# Fitting a minibinder to a Hydrogenophaga FeoA protein

The surface this binder covers is a stretch of helix and its neighbouring strands and loops, with hydrophobic side chains lying among charged ones. It belongs to a FeoA family protein from Hydrogenophaga, and the binder is a helical miniprotein of 92 residues. All structures and binding changes here come from computation, and none has been checked by measurement.

Target sequence: MSTASSPTCAGACPDARDTTPRTLDAWPLRTSAVLQGFAPVHDSEIRRTLHRLAELGFLPGEAVEIVARAGGRGGPIAVRVGGATFALRAHEAALLRVRELA

Starting binder: GSEEEAEKKFKEGGASSRTLFKTAKKLFEEKGIDTSYLVLVLIEASQSNVSGRIFYALYRMAFEEIKKNPSLSPEEIRKKIKKFIKELKKQQ

In silico complex, binder last:
């Protein structure tokens, strides 16, 4: 569900009205999240990537946390899930939809 | 129904998402079914905002459909998963 309003922020103001699920690559450092699901995909190569992530434990309902970021936006992300930590490329993390831990 | 079986098994086993996924993976491997099809369940469930507690029922349904017709395309099985999810939601 979305609500329409005109933002009047005096700076870089994220659009809080965006109801699009956030992805792990954009999640704040050291903030717990719950994996909600996977991004929509139509490509077999992306499906194989998601299969590998699922095997590592990136499954809906799992608690996840970014513990480190290397470099800028495109750099690798260290993500903790199920007591283990994995390095994901930013485009891999973008395949993982997350929400706040309730 | 199959939702009740999966929910009961999930609840009785105290099963995590990892345990249920591994169980389904073994089932697929035992019958020689490409385990990448498990991801199709995860994709469709994510887009339909279903709870994780019915995931095992979805894995089992996908398994049975592919066993019946091994030539199903990824798009065909995704459509069947969508239909099954809708039916499960109507029983809520």

Each variant edits the binder and is compared with the baseline, meaning the best design so far.

## Along the target helix and the Pro60 loop

Phe21Asp and Val39Thr together are predicted to weaken binding sharply. In the baseline, Phe21 on binder helix 2 lies against target Ala54, Glu55 and Leu59, while Val39 on helix 3 meets target Leu50 and His51. The variant has no reliable pose. Both edits put polar groups into nonpolar packing, and the aspartate may also repel target Glu55, but their effects cannot be separated.

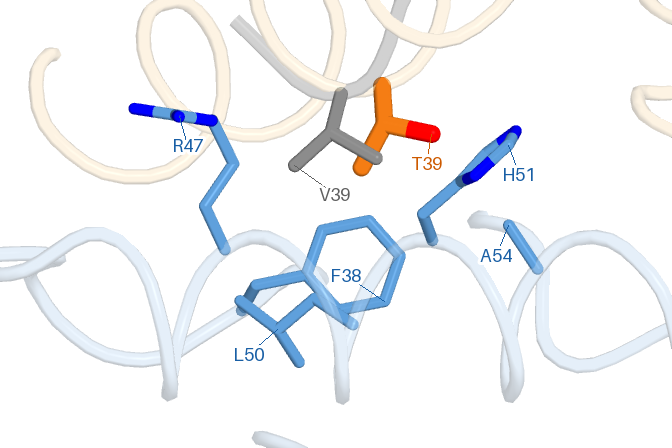
Val39Thr near target Leu50 and His51, with the old side chain gray, the new one orange and target residues blue. Dashes in these pictures mark polar contacts in a single prediction; a bond that most other predictions lack is treated as absent in the text.

With Tyr37Glu, predicted affinity decreases. This helix 3 tyrosine has no persistent contact with the target, and the glutamate version cannot be placed with confidence, so the contacts leave the loss unexplained.

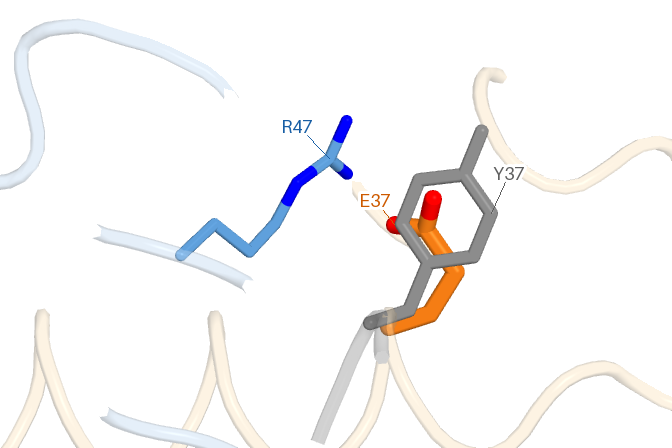
Tyr37Glu beside target Arg47.

Phe55Asn underperforms in silico. Phe55 on binder helix 4 rests on target Pro60, a common pairing of aromatic ring and proline. The variant's pose is uncertain, but a small polar amide is probably a poor substitute for that flat surface.

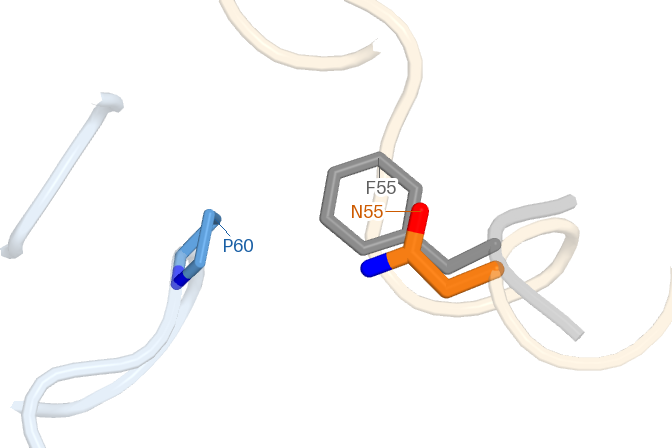
Phe55Asn next to target Pro60.

The pair Ser36Asn and Leu42Met is predicted to destabilize the complex. On binder helix 3, Ser36 only grazes target His51, whereas Leu42 nestles against target Phe38, Leu59 and Pro60. No dependable arrangement emerges. Flexible methionine might fill the patch less well than leucine, though either edit could be responsible.

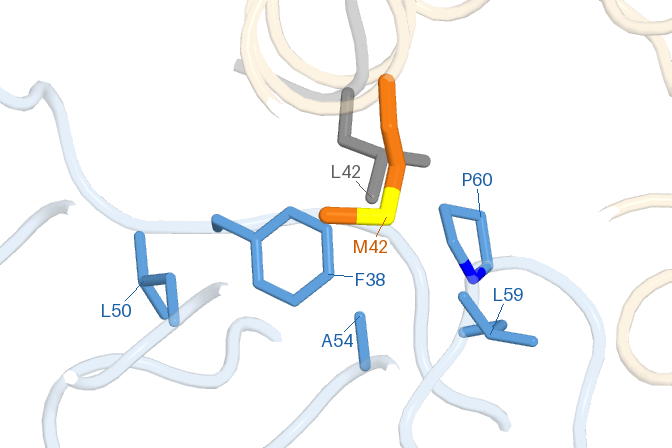
Leu42Met among target Phe38, Leu59 and Pro60.

Predicted affinity decreases with Leu40Phe. The helix 3 leucine leans on target Arg47. Aromatic rings can stack with arginine, yet this variant finds no convincing pose, which suggests that the larger, stiffer side chain fits badly.

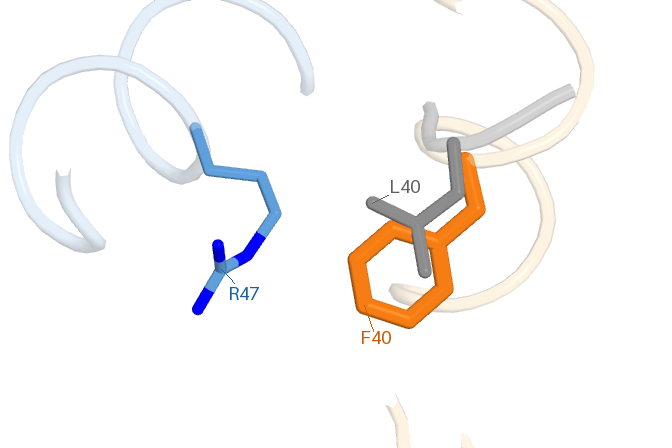
Leu40Phe alongside target Arg47.

Arg18Gln combined with Ser46Thr is predicted to weaken binding. Arg18 on binder helix 2 lies against target Leu59 and Glu62. Ser46 on helix 3 touches target Gly37 and hydrogen-bonds to the backbone of target Phe38, while its own backbone bonds to target Arg97. With the pose unresolved, lost charge near the glutamate and crowding by threonine's methyl group are both plausible causes.

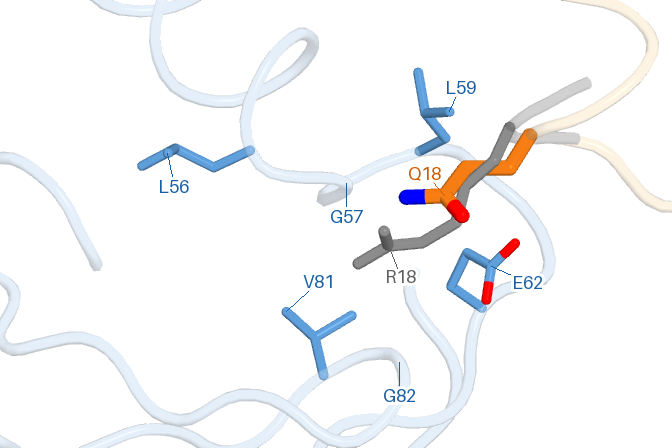
Arg18Gln near target Leu59 and Glu62.

Ser36Tyr underperforms the baseline in silico. The serine makes only glancing contact with target His51, and the tyrosine version has no trustworthy placement. Sparse contact need not mean spare room, and the ring may simply be too big.

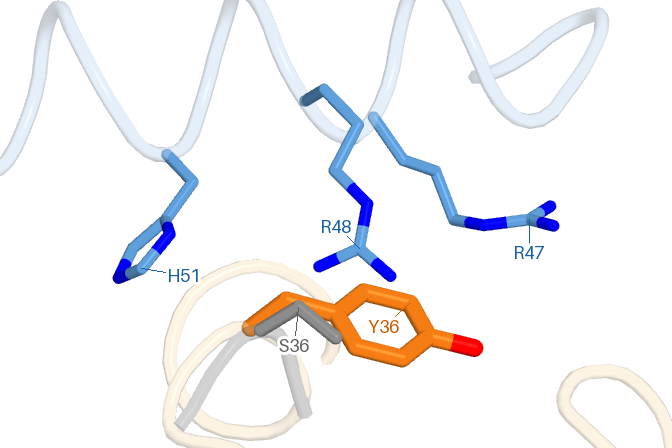
Ser36Tyr with target Arg47, Arg48 and His51.

Phe21Asn is predicted to destabilize the complex severely. The binder gives up the ring that covers target Ala54, Glu55 and Leu59, and no clear binding mode remains. Asparagine is neutral and the edit stands alone, so losing the large hydrophobic group appears costly even without charge repulsion.

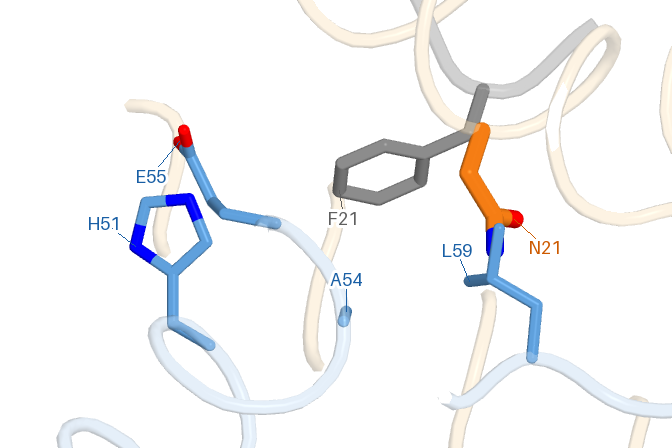
Phe21Asn, with the variant laid onto the earlier design's pose, near target Ala54, Glu55 and Leu59.

With Thr35Gly, predicted affinity decreases. Thr35 on binder helix 3 hydrogen-bonds to target His51, and the variant's position on the target is uncertain. Glycine removes the hydroxyl and also tends to loosen helices, and either could contribute.

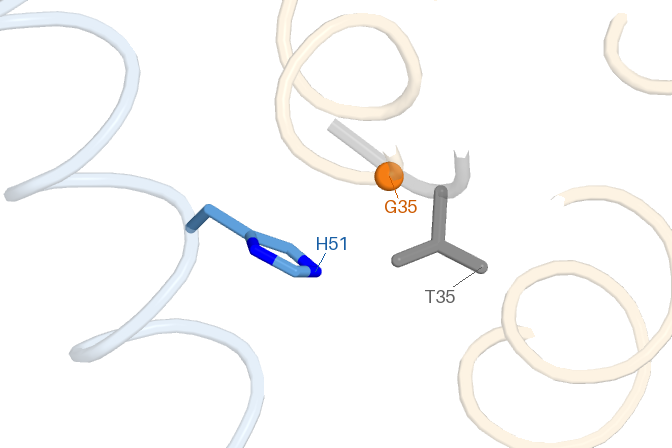
Thr35Gly opposite target His51.

## Around target Val41, Leu59 and Glu62

Ile43Val is predicted to strengthen binding. The helix 3 isoleucine contacts target Phe38, Val41 and Leu50, while valine, one carbon smaller, keeps only Phe38. Elsewhere, binder Ser36 gains a hydrogen bond to target Arg47, and binder Tyr37 settles against the same arginine. Binder Gln47 leaves target Pro40, and binder Pro74 leaves target Arg47. The smaller side chain may let the helix seat itself differently, improving contacts away from the edit. Ile43Val joins the baseline.

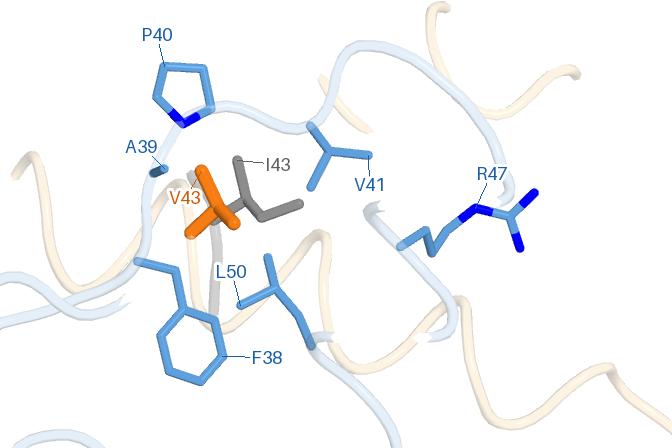
Ile43Val near target Phe38, Val41 and Leu50.

Arg18Phe with Lys25Leu causes a large decrease in predicted affinity. In the current baseline, Arg18 lies along target Gly57 and Leu59 and forms a salt bridge with target Glu62. Lys25, also on binder helix 2, pairs with target Glu55. The variant cannot be confidently positioned. Hydrophobic replacements presumably leave these acids without partners, though the share of each edit is unknown.

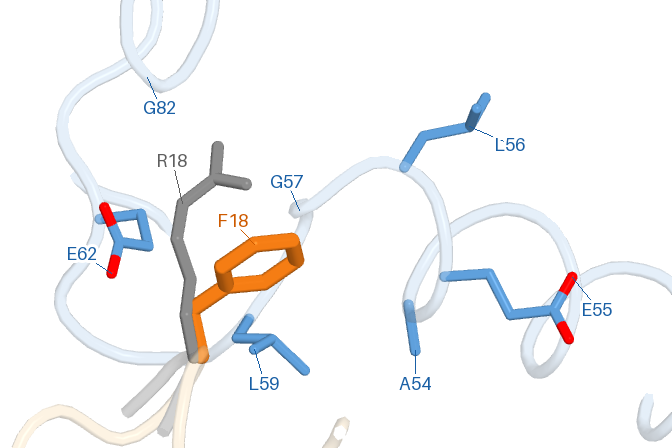
Arg18Phe near target Gly57, Leu59 and Glu62.

Thr23Ala plus Arg78Ile outperforms the baseline in silico. Position 23 on binder helix 2 has no lasting target contact as either residue. Arg78 on helix 5 hydrogen-bonds to the backbone of target Val41 in the starting design but has no steady partner in this baseline, and isoleucine just brushes that valine. Binder Val43 also picks up target Val41, while binder Val39 loses a contact with target Phe38. Alanine's preference for helices or a more hydrophobic setting for the target valine could help, but neither edit is tested alone. Both are carried forward.

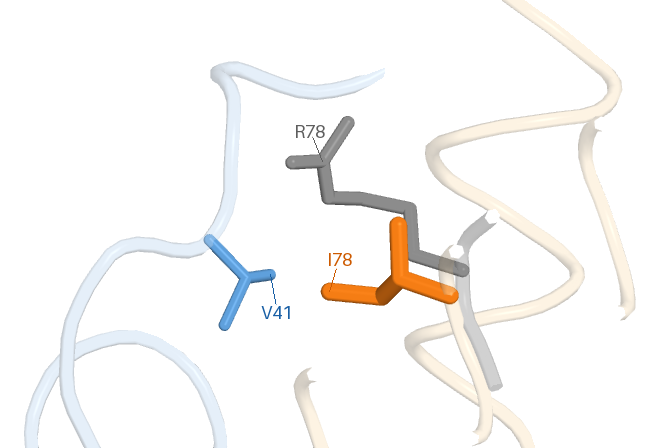
Arg78Ile beside target Val41.

With Ser17Met, predicted affinity increases. The serine on binder helix 2 hydrogen-bonds to the backbone of target Pro60, whereas methionine lies against target Leu59. Covering the leucine seems to be worth more than a polar bond that water can replace. The baseline now includes Met17.

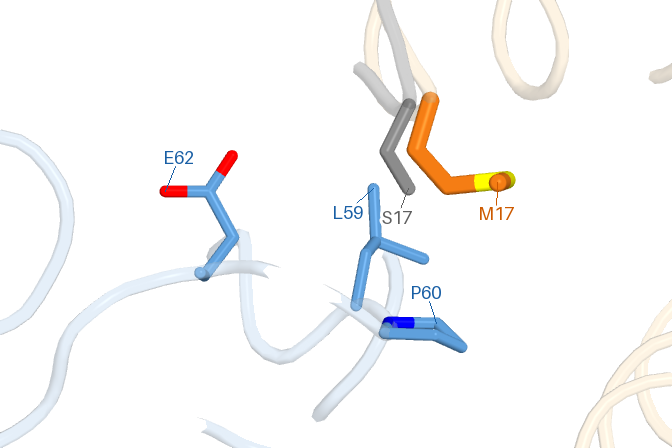
Ser17Met with target Leu59, Pro60 and Glu62.

## Binder helix 3 and the loop after it

Val41Met and Asn49Glu together underperform by a wide margin in silico. Neither binder position, 41 in helix 3 or 49 in the following loop, engages the target consistently before or after. Binder Lys25 even gains packing against target Glu55. The contacts do not account for the drop, which might arise within the binder's own fold.

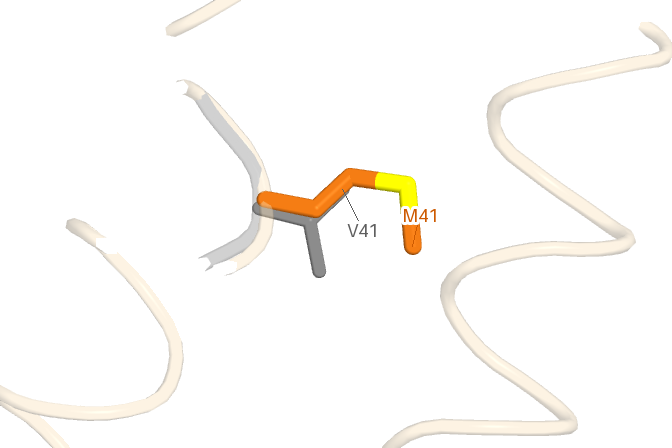
Val41Met on the binder, with no target residue close enough to be drawn.

Ser36Ala is predicted to weaken binding greatly. In this baseline, the serine hydrogen-bonds to target Arg47 and fits against both it and target His51, while alanine scarcely reaches either. Binder Tyr37 loses target Arg47, and binder Leu40 loses target Val41. Binder Gln47 gains a hydrogen bond to the backbone of target Phe38 and binder Pro74 returns to target Arg47, apparently without making up the difference. Taken with the tyrosine result, this suggests the site needs both small size and a hydroxyl.

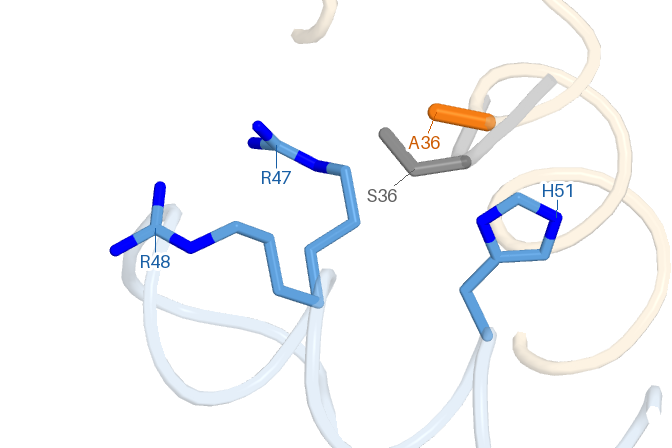
Ser36Ala facing target Arg47, Arg48 and His51.

Predicted affinity decreases steeply with Leu42Ala. The binder's leucine spans target Phe38, Leu59 and Pro60, and the alanine version yields no credible pose. A lone methyl group probably leaves a gap in this hydrophobic patch.

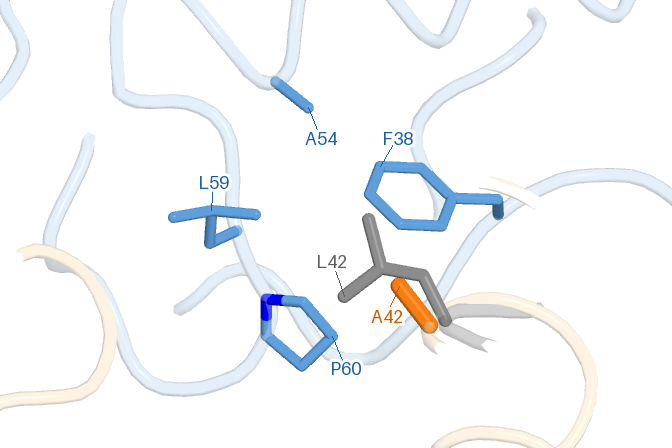
Leu42Ala among target Phe38, Leu59 and Pro60.

Val39Phe is predicted to destabilize the complex strongly. The binder's valine is tucked against target Arg47, Leu50 and His51, and with phenylalanine the modelled placement is unreliable. The ring likely exceeds the space available along the target helix.

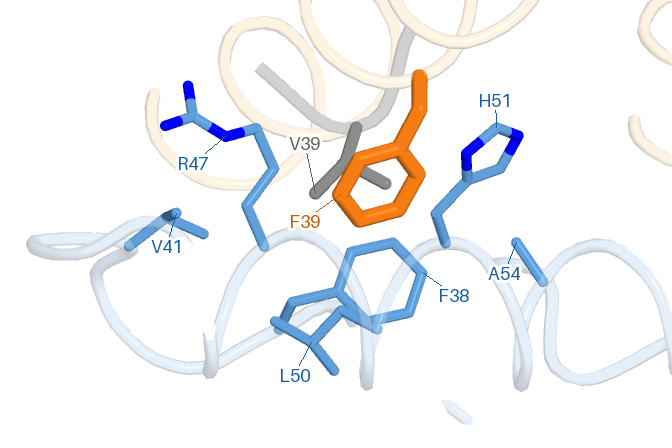
Val39Phe near target Arg47, Leu50 and His51.

## The interface as a whole

The best design overall carries Ser17Met, Thr23Ala, Ile43Val and Arg78Ile. It far outperforms the starting binder in silico, and its interface is modelled with confidence.

Final binder: GSEEEAEKKFKEGGASMRTLFKAAKKLFEEKGIDTSYLVLVLVEASQSNVSGRIFYALYRMAFEEIKKNPSLSPEEIIKKIKKFIKELKKQQ

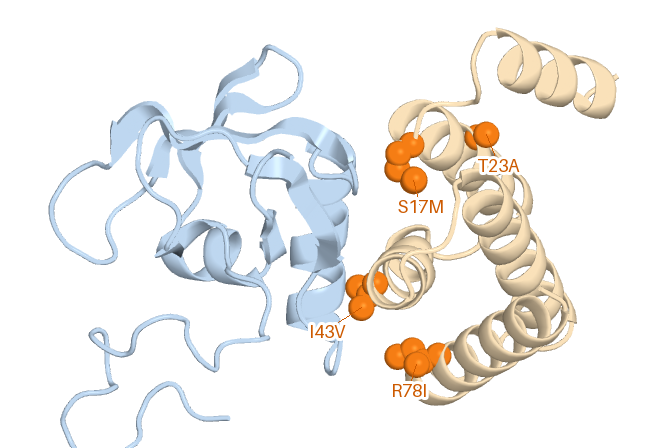
The whole final complex, with the target pale blue, the binder pale orange and side chains that differ from the start as orange spheres.

The predictions favor well-fitted hydrophobic cover over target Phe38, Ala54, Leu59 and Pro60. On the binder, that means aromatic rings at 21 and 55, leucine at 42, and methionine at 17 to reach target Leu59. Along helix 3 they favor modest bulk, with valine at 39 and 43 and leucine at 40.

Around that core, they favor hydroxyls at binder positions 35 and 36, facing target His51 and Arg47, with binder Tyr37 resting on the arginine. Binder Arg18 and Lys25 supply positive partners for target Glu62 and Glu55, although the evidence for keeping them comes only from combined edits.

The changes to avoid, by these predictions, are small polar residues at binder positions 21 and 55, aromatic rings at 36, 39 and 40, and trimming Thr35, Ser36 or Leu42. Positions with no steady target contact also call for care, since editing them can still lower predicted affinity.